Student: The target is protein-L-isoaspartate O-methyltransferase from Pseudomonadota, possibly only one domain of it. Its sequence is: MQTDTEIAKSNMREQARFNMIEQQIRTWEVLDGAVLDLLKHVPREAFVPAQYAGLAFADIEIPIGEGQTMLSPKLEGRILQALEVRKTDKVLEIGTGSGYLTALLAKSAGEVISVELHASLSAAAKERLDRQNIGNVTLEVGNAADGWPAQAPYDVIVFTGSLPVSPEKVKQSLAIGGRMFVVIGDAPVMEATMIRRISADSFKHDVLFETCLPPLSNAPQPDRFQF
The binder is an 82-residue miniprotein, and it starts as: GVERLIELLERLGFRVNPYRYEDDDVEYTLIYAVLLDDDDEDEAPRTRDWITIFSLKDEGVIHIDVEIRRGNRLLGKYKIEL

Computed backbone of the complex, before any changes:
């Protein structure tokens, strides 16, 4: 009886994972087979706080503490597909959060530097990454809203929270040929934007899709009284 | 509740894919509804209207997230508590 119940719970979890892939991620035009394989095989439930374990595959931004949330599964898929991370890439992630996107990036890249404002979130992410045997990650605690220049240049930069304006200082940390994913604007409609560094002085900006993402901790916010 | 919403969406022309998850601690329902254009019914949904609904019952409160999209455009996103 208990064994049958445990099998039923495991089957429901795997069905929920399947639903996440088929109904949340693929329907958001995530079609890259390598990205889909990452999302299938890197266990999202291992990066969710225990009190929210039942929500691991839900189409929401799961709370992770410190007033922060995980990215939705569909946004994680779109980010990975847009960035086209390669095994030779050096990646900067701004906002480690739960560590789940960090794990996905690390499986694709040569190395990942991930910066988290909150020491408690960084410590939890380290523990989860260690349990997954992911070792090509350097976790830093600090404020990277204006970048992390000490280890620049980066082939890939990703923000896991929105910014009110384009991150002009941070894009200077891209290697030539590098690219950045960032959600720019104010609620309720923001622009998921790819920024590519073409040369020392030249960048290309492409809006990929519209979304709404919570702002990065300590990102400059428009003053509501300035209009 | 959920069954009536699905019937309403289907009457409005949506193809509806509901999913319900339940364990000892949590119960949620995901509803993905796409409005099919007769010319586009078998292609990628990026140019179609989508309504996605997440419904979670937690400690007597029903949390509902609704997202409405047309392809890559976000037409609306709403959070409701009942």
């Amino acid at each position: 009886m208990q064994t049958d119940t445990e099998i039923a719970k495991s089957n429901m979890r795997e069905q929920a994972r399947f639903n996440m892939i088929e109904q949340q991620i693929r329907t958001w035009e995530v079609l890259d087979g390598a990205v889909l394989d990452l999302l299938k095989h890197v266990p999202r439930e291992a990066f969710v706080p225990a009190q929210y374990a039942g929500l691991a595959f839900a189409d929401i931004e799961i709370p992770i503490g410190e007033g922060q949330t995980m990215l939705s599964p569909k946004l994680e898929g779109r980010i990975l597909q847009a960035l086209e991370v390669r095994k030779t890439d050096k990646v900067l992630e701004i906002g480690t959060g739960s560590g789940y996107l960090t794990a996905l990036l690390a499986k694709s890249a040569g190395e990942v530097i991930s910066v988290e404002l909150h020491a408690s979130l960084s410590a939890a992410a380290k523990e989860r990454l260690d349990r997954q045997n992911i070792g090509n990650v350097t976790l830093e605690v600090g404020n990277a809203a204006d970048g992390w220049p000490a280890q620049a240049p980066y082939d890939v930069i990703v923000f896991t929270g929105s910014l009110p304006v384009s991150p002009e200082k941070v894009k200077q940390s891209l290697a030539i040929g590098g690219r950045m994913f960032v959600v720019i604007g104010d609620a309720p409609v923001m622009e998921a934007t790819m920024i590519r560094r073409i040369s020392a002085d030249s960048f290309k900006h492409d809006v990929l899709f519209e979304t709404c993402l919570p702002p990065l901790s300590n990102a400059p916010q428009p003053d509501r009284f300035q209009f | 509740g959920v069954e009536r919403l699905i019937e309403l969406l289907e009457r409005l022309g949506f193809r509806v894919n509901p999913y319900r998850y339940e364990d000892d601690d949590v119960e949620y329902t995901l509803i993905y509804a796409v409005l099919l254009d007769d010319d586009d019914e078998d292609e990628a949904p990026r140019t179609r209207d989508w309504i996605t609904i997440f419904s979670l019952k937690d400690e007597g409160v029903i949390h509902i997230d609704v997202e409405i999209r047309r392809g890559n455009r976000l037409l609306g996103k709403y959070k409701i508590e009942l």
How does this starting design sit on the target?

Tutor: Everything here is computed, not measured: both the structures and the verdicts on binding come from a model's own score for the interface. In the predicted complex, the binder lays its strands against target helix residues around Gln15 to Gln24 and against the loops at Thr27 to Glu29 and Gly54 to Glu61. On strand 1, binder Tyr19 rests on target Gln15, Ala16 and Asn19, and Tyr21 on Met12, Ala16 and Gly54. On strand 3, Trp50 meets Thr27 and Phe54 covers Ala58 and Ile60. On strand 4, Glu67 forms a salt bridge with Lys74. At the far edge, Leu74 on strand 5 bonds through its backbone to Glu210 and rests on Glu210, Thr211 and Cys212.

Student: Take a mutant with three replacements: Tyr19 to Phe, Asp23 to Phe and Phe54 to Leu. Tyr19 also hydrogen-bonds to the backbone of target Ala16, Asp23 only grazes Gly54, and Phe54 covers Ala58 and Ile60. If the binder carried all three, would its binding get stronger?

Tutor: Yes, it is predicted to get stronger, so all three are carried forward. Phe19 keeps its contacts with Gln15, Ala16 and Asn19 but gives up the hydrogen bond. Phe23 now lies against Ala53 and Gly54, while Leu54 moves to Leu55. A likely contributor is the exchange of a charged side chain for a nonpolar ring at 23, though the three effects can't be separated.

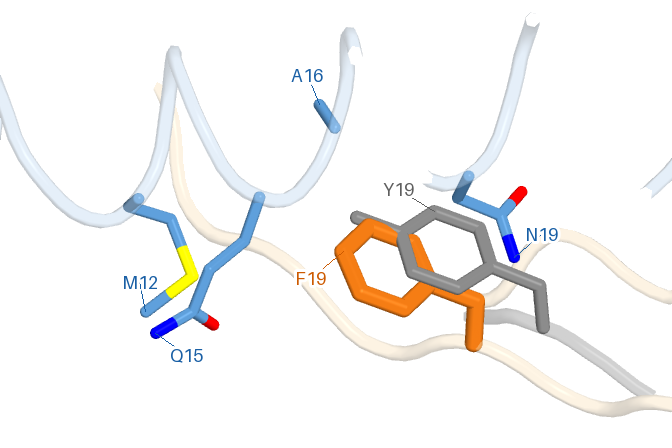
Tyr19 to Phe beside target residues Met12, Gln15, Ala16 and Asn19, with the old side chain in gray, the new one in orange and the target in blue. The close-ups each come from a single predicted structure, whose polar contacts are dashed; the description keeps to bonds found in a majority of the models.

Student: Now a single replacement on strand 3, Trp50 to Leu. The tryptophan rests on target Thr27. Is this variant a stronger binder?

Tutor: Yes, it is predicted to be stronger, and Leu50 joins the running best. The leucine touches Thr27, Trp28 and Lys74. Nearby, binder Thr47 gains hydrogen bonds to Glu29, while Arg46 loses its salt bridge with that residue. Perhaps the smaller nonpolar side chain simply fits better among these neighbors.

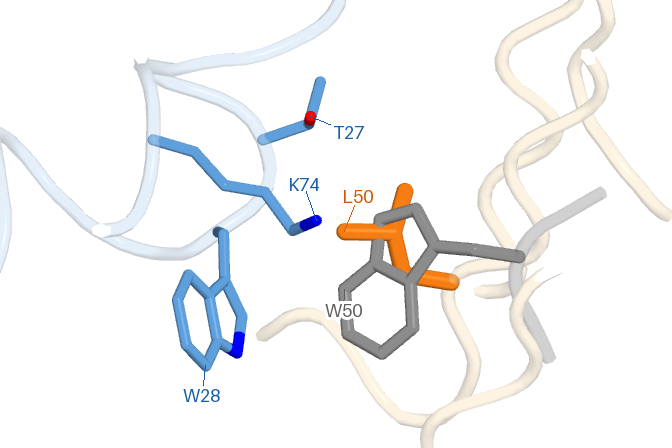
Trp50 to Leu, shown with target residues Thr27, Trp28 and Lys74.

Student: At the other edge, consider Leu74 to Thr alone. Leu74 bonds through its backbone to target Glu210 and rests on Glu210 and Thr211. Does the mutant bind less or more avidly than the running best?

Tutor: Far less avidly, by the prediction, so Leu74 stays. Thr74 only brushes Glu210 and Thr211, and the backbone hydrogen bond is gone. Thr47 also loses its bonds to Glu29, at some distance from the change. Threonine is smaller and more polar than leucine, which probably leaves this edge poorly held.

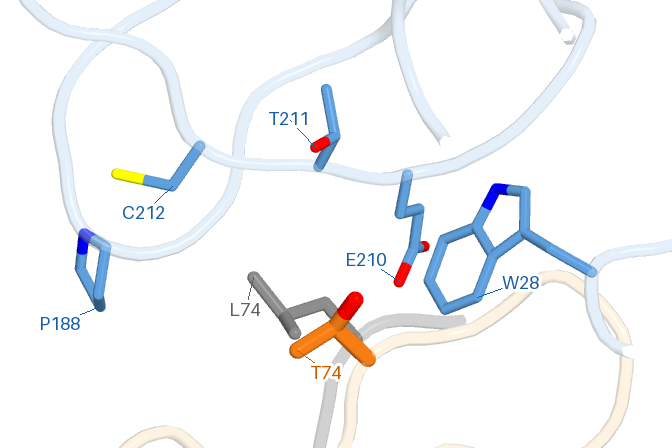
Leu74 to Thr near target residues Trp28, Pro188, Glu210, Thr211 and Cys212.

Student: The next mutant combines Phe19 to Tyr, Tyr21 to Phe and Val34 to Glu. Phe19 covers Gln15, Ala16 and Asn19; Tyr21 touches Met12 and hydrogen-bonds to the backbone of Gly54; Val34 rests on Thr27. Does this set reduce binding to the target?

Tutor: Yes, it is predicted to reduce it greatly, and none of the three is kept. The model finds no placement it trusts, so there are no new contacts to read. One suspect is the charge that Glu34 brings where a small nonpolar side chain had rested, but nothing isolates it from the other two.

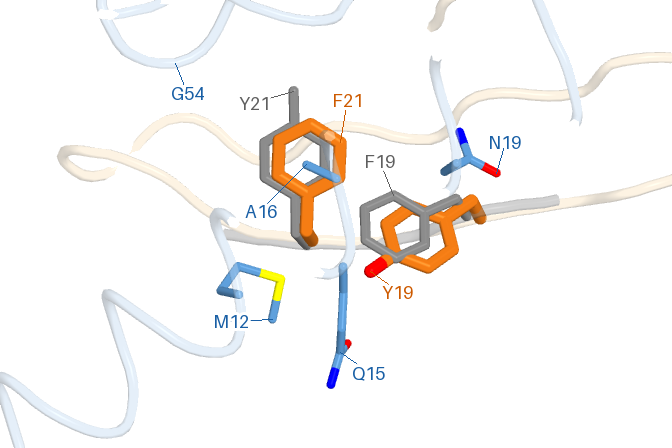
Phe19 to Tyr and Tyr21 to Phe, laid onto the earlier design's pose, with target residues Met12, Gln15, Ala16, Asn19 and Gly54.

Student: What about Tyr32 to Met by itself? The tyrosine lies on target Gln23 and Gln24 and hydrogen-bonds to Gln24. Does the variant gain or lose affinity?

Tutor: It is predicted to lose affinity, so Tyr32 stays. Met32 still covers both glutamines, but the hydrogen bond disappears, as methionine has no hydroxyl to make it. That loss is the likeliest reason, although Leu50 also loses its contact with Thr27.

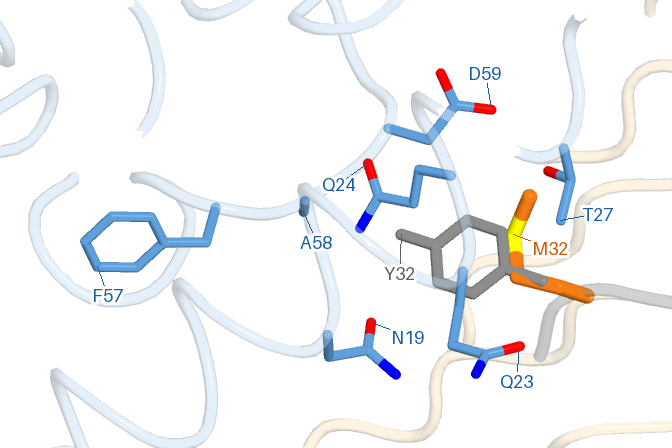
Tyr32 to Met, with target residues Asn19, Gln23, Gln24, Thr27, Phe57, Ala58 and Asp59.

Student: Suppose the binder carried Tyr28 to Asn and Leu50 to Glu. Tyr28 rests on Gly54 and Leu55, and Leu50 on Thr27, Trp28 and Lys74. Would binding get stronger?

Tutor: No, it is predicted to weaken severely, and the running best is unchanged. No reliable pose comes out, so the new contacts are unknown. Both replacements put polar or charged groups where larger nonpolar surfaces had been, which may be the trouble. A possible attraction between Glu50 and Lys74 evidently doesn't rescue the pair.

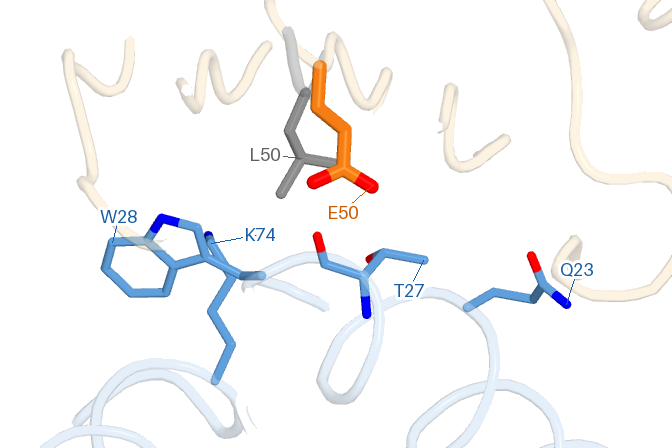
Leu50 to Glu, laid onto the earlier design's pose, beside target residues Gln23, Thr27, Trp28 and Lys74.

Student: Here is another triple: Glu3 to Asp, Phe23 to Leu and Arg69 to Met. Glu3 has no steady contact with the target. Phe23 lies on Ala53 and Gly54. Arg69 covers Trp28, sits near the like-charged Lys74, and hydrogen-bonds to Thr211 and to the backbone of Glu210. Is this variant a stronger binder?

Tutor: No, it's predicted to be a weaker one, and it is set aside. Leu23 finds Lys9, Met12 and Ala53, and Asp3 still touches nothing steadily. Met69 keeps only Trp28. The arginine's lost hydrogen bonds are a plausible cause, since methionine can't replace them, but the change at 23 may matter too.

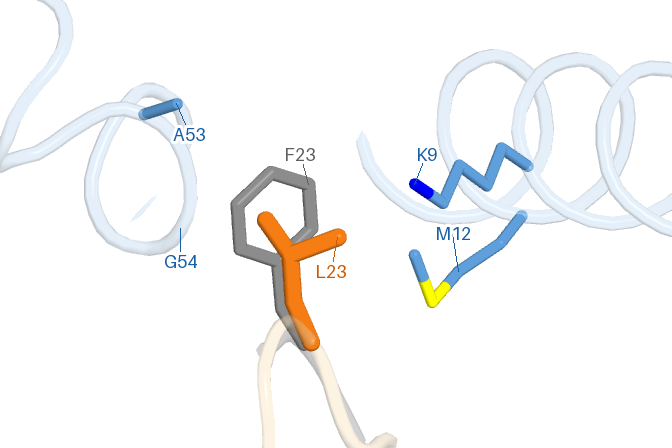
Phe23 to Leu near target residues Lys9, Met12, Ala53 and Gly54.

Student: Next come Tyr32 to Arg, Asn72 to Asp and Leu74 to Val. Tyr32 and Leu74 have the contacts already described. Asn72 rests on Phe209, hydrogen-bonds to the backbone of Leu208, and pairs backbone to backbone with Glu210. Does this mutant bind less or more avidly than the running best?

Tutor: Much less avidly, the model predicts, so all three original residues remain. Again there is no trustworthy pose. Asp72 would bring a negative charge close to Glu210, which could cause repulsion, but the contributions can't be divided.

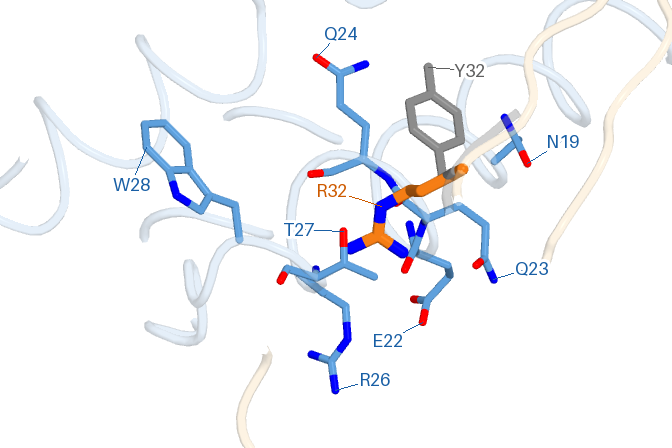
Tyr32 to Arg, laid onto the earlier design's pose, with target residues Asn19, Glu22, Gln23, Gln24, Arg26, Thr27 and Trp28.

Student: Consider Tyr21 to Asn with Asn72 to Met. Tyr21 touches Met12 and bonds to the backbone of Gly54; Asn72 has the contacts just listed. Do these replacements reduce binding?

Tutor: Yes, they are predicted to reduce it, and neither is adopted. Asn21 hydrogen-bonds to target Asn19 and Gln23 instead. Met72 covers Leu208 and Phe209 and keeps the backbone pairing with Glu210, but loses the bond to Leu208's backbone. The whole binder shifts, and Phe19 trades Gln15 for Gln23. New polar bonds at 21 apparently don't make up for what the pair gives away.

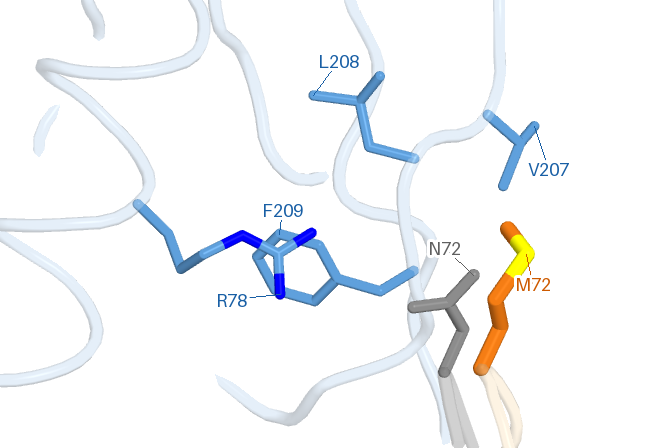
Asn72 to Met beside target residues Arg78, Val207, Leu208 and Phe209.

Student: Now Leu54 to Lys, Leu56 to Ser and Glu67 to Gln. Leu54 rests on Leu55, Ala58 and Ile60, and Leu56 just reaches Leu55. Glu67 has its salt bridge with Lys74, though it also lies near the like-charged Asp59. Does the variant gain or lose affinity?

Tutor: It is predicted to lose a great deal of affinity, and the running best stands. The model can't settle on a pose. Lys54 would set a charge against a nonpolar patch, and Gln67 can't form a salt bridge; either could hurt, and the mutant doesn't tell them apart.

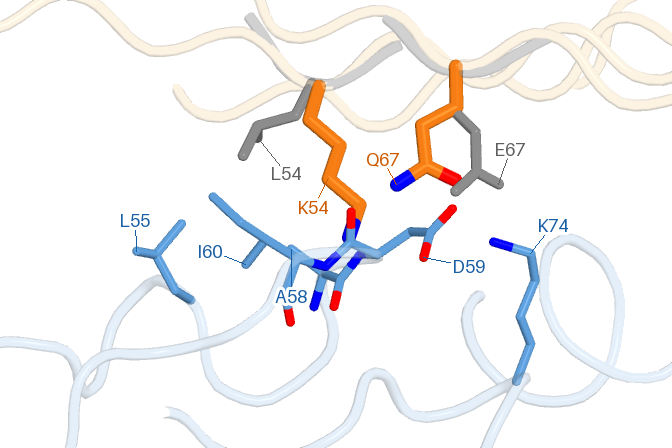
Leu54 to Lys and Glu67 to Gln, laid onto the earlier design's pose, with target residues Leu55, Ala58, Asp59, Ile60 and Lys74.

Student: If the binder carried Tyr21 to Phe, Glu67 to Lys and Leu74 to Met, would it bind more strongly? The old residues are the Gly54 partner, the Lys74 partner and the Glu210 partner.

Tutor: No, binding is predicted to weaken drastically, so the three are dropped. There is no dependable pose here either. Lys67 would face target Lys74, turning an attraction into a likely repulsion, but the other two replacements may share the blame.

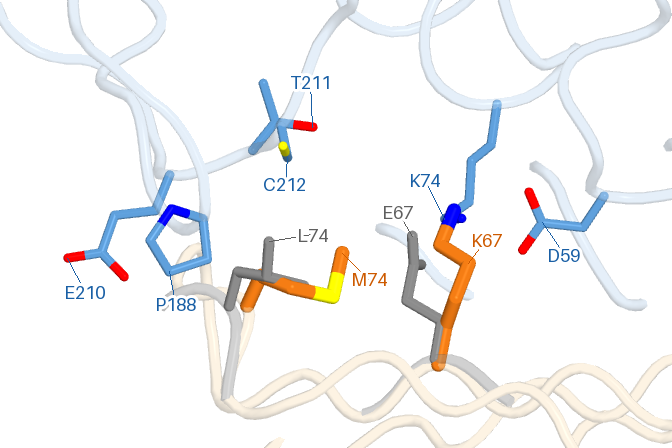
Leu74 to Met and Glu67 to Lys, laid onto the earlier design's pose, near target residues Asp59, Lys74, Pro188, Glu210, Thr211 and Cys212.

Student: Try Pro45 to Tyr, Leu50 to His and Arg69 to Met. Pro45 has no steady contact, Leu50 touches Thr27, Trp28 and Lys74, and Arg69 covers Trp28 and bonds to Glu210's backbone and Thr211. Is this a stronger binder?

Tutor: No, it's predicted to be a far weaker one, and nothing is carried over. His50 and Met69 each touch only Trp28, and Tyr45 still finds no steady partner. Thr47 loses its hydrogen bonds to Thr27 and Glu29. The more polar histidine and the loss of arginine's bonds are both reasonable suspects.

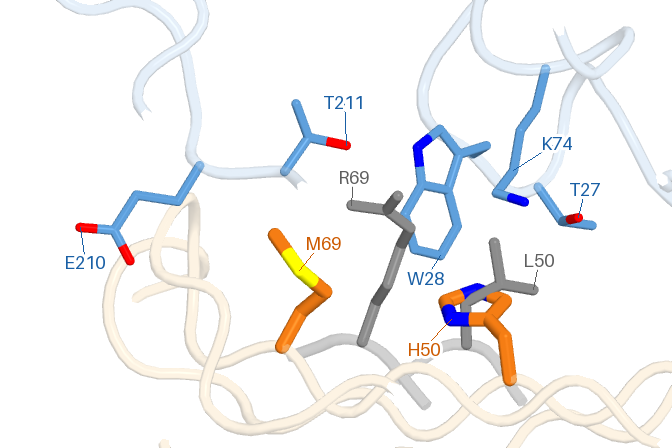
Arg69 to Met and Leu50 to His, with target residues Thr27, Trp28, Lys74, Glu210 and Thr211.

Student: Next, Leu56 to Ile and Asp65 to His. Leu56 just reaches Leu55, and Asp65 just reaches Ile60. Does this pair bind less or more avidly than the running best?

Tutor: More avidly, by the prediction, and both replacements are carried forward. His65 now rests on Ile60, while Ile56 still only grazes Leu55. Thr47 loses one hydrogen bond to Glu29. The contacts point to position 65, where an uncharged or weakly charged ring may suit Ile60 better than an acid, but the pair was not split.

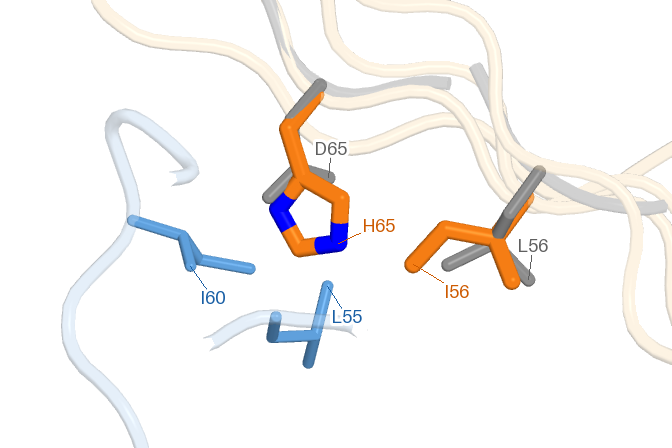
Asp65 to His and Leu56 to Ile beside target residues Leu55 and Ile60.

Student: Does Leu50 to Tyr, together with Arg73 to Lys, reduce binding? Leu50 has its three neighbors, and Arg73 rests on Glu210.

Tutor: Yes, it is predicted to reduce it, so Leu50 and Arg73 stay. Tyr50 touches Thr27 and hydrogen-bonds to its backbone, but loses Trp28 and Lys74. Lys73 still rests on Glu210. Thr47 also drops bonds to Thr27 and Glu29, so the bulkier tyrosine may be disturbing its surroundings.

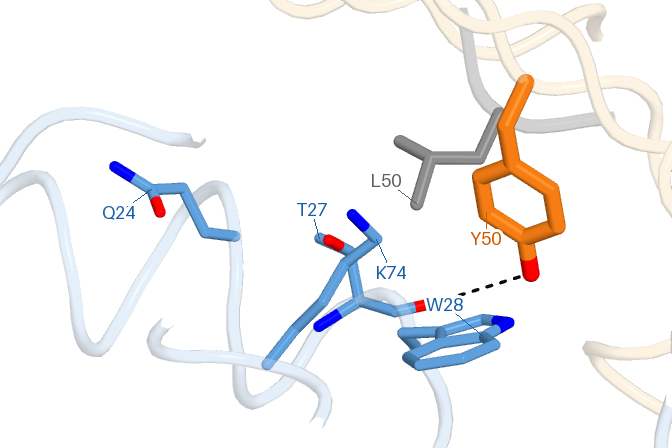
Leu50 to Tyr, with target residues Gln24, Thr27, Trp28 and Lys74.

Student: And Arg46 to Leu with Thr52 to Ser? Arg46 only grazes Glu29, while Thr52 touches and hydrogen-bonds to Asp59. Does the variant gain or lose affinity?

Tutor: Neither; its predicted affinity is about unchanged, and the running best is kept. Leu46 has no steady contact. Ser52 keeps the bond to Asp59, as its hydroxyl allows, but not the packing. Elsewhere, Thr47 loses bonds while Arg48 gains one to Thr27's backbone, so small gains and losses may roughly cancel.

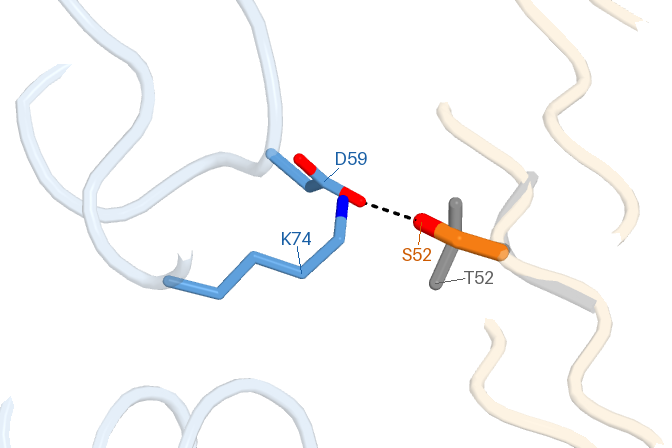
Thr52 to Ser near target residues Asp59 and Lys74.

Student: Suppose the binder carried Thr52 to Phe and Leu74 to Ile. Thr52 bonds to Asp59, and Leu74 holds Glu210 and Thr211. Would binding get stronger?

Tutor: No, it is predicted to weaken sharply, and both are rejected. Phe52 covers Ala58 and Ile60 but loses the bond to Asp59. Ile74 merely grazes Pro188 and Cys212, without the backbone bond to Glu210. The binder shifts as well, and a new salt bridge from Arg73 to Glu210 doesn't compensate. The lost hold at 74 is a likely factor, though not an isolated one.

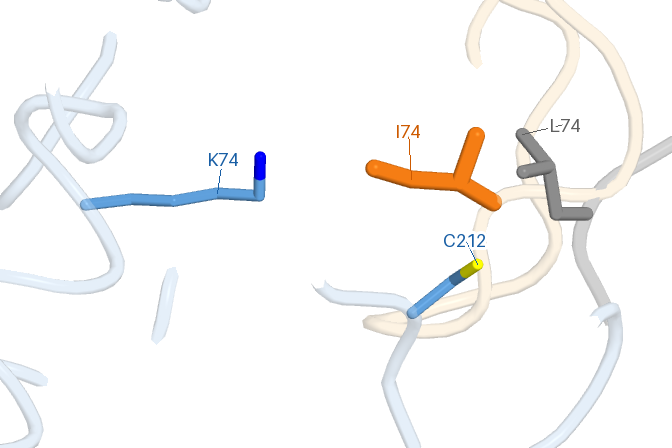
Leu74 to Ile, with the old binder laid onto the new pose, beside target residues Lys74 and Cys212.

Student: Which design stands at the end?

Tutor: The one with Phe19, Phe23, Leu50, Leu54, Ile56 and His65, predicted to bind far better than the start. Its sequence is: GVERLIELLERLGFRVNPFRYEFDDVEYTLIYAVLLDDDDEDEAPRTRDLITILSIKDEGVIHIHVEIRRGNRLLGKYKIEL

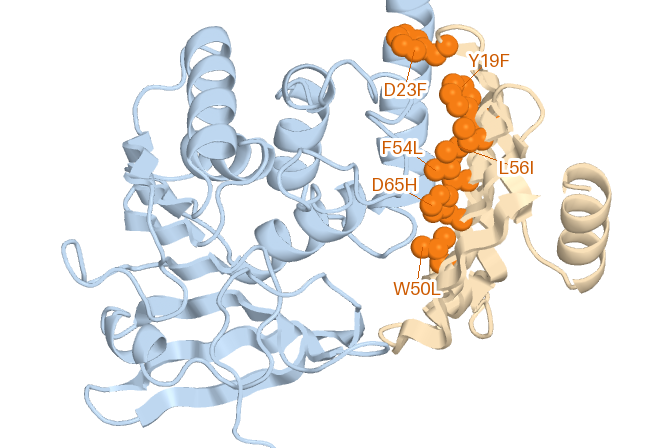
The whole final complex, with the target in pale blue, the binder in pale orange and the side chains that differ from the start as orange spheres.

Student: So what does this target want from a binder?

Tutor: The predictions favor a mostly nonpolar face with a few well-placed polar partners. The clearest lesson is leucine at 74, against Glu210 and Thr211: threonine alone is very costly, and valine, methionine and isoleucine all appear in badly weakened mutants. At 50, leucine beats tryptophan directly, while glutamate, histidine and tyrosine turn up only in losing combinations. At 32, tyrosine beats methionine directly, so keep a ring that can also hydrogen-bond near Gln24.

Other advice is less certain, because the replacements came in groups. Phenylalanine at 19 and 23 and leucine at 54 arrived together in a gain, and suit the nonpolar contacts there. Histidine at 65 looks helpful against Ile60. It seems wise to keep Tyr21, Arg69 and Asn72 for their hydrogen bonds, and Glu67 for its salt bridge with Lys74. At 52, a small hydroxyl side chain facing Asp59 seems enough, since serine does about as well as threonine. What to avoid, on these predictions, is charge set against the nonpolar patches, a positive charge at 67, and any trimming or reshaping of Leu74.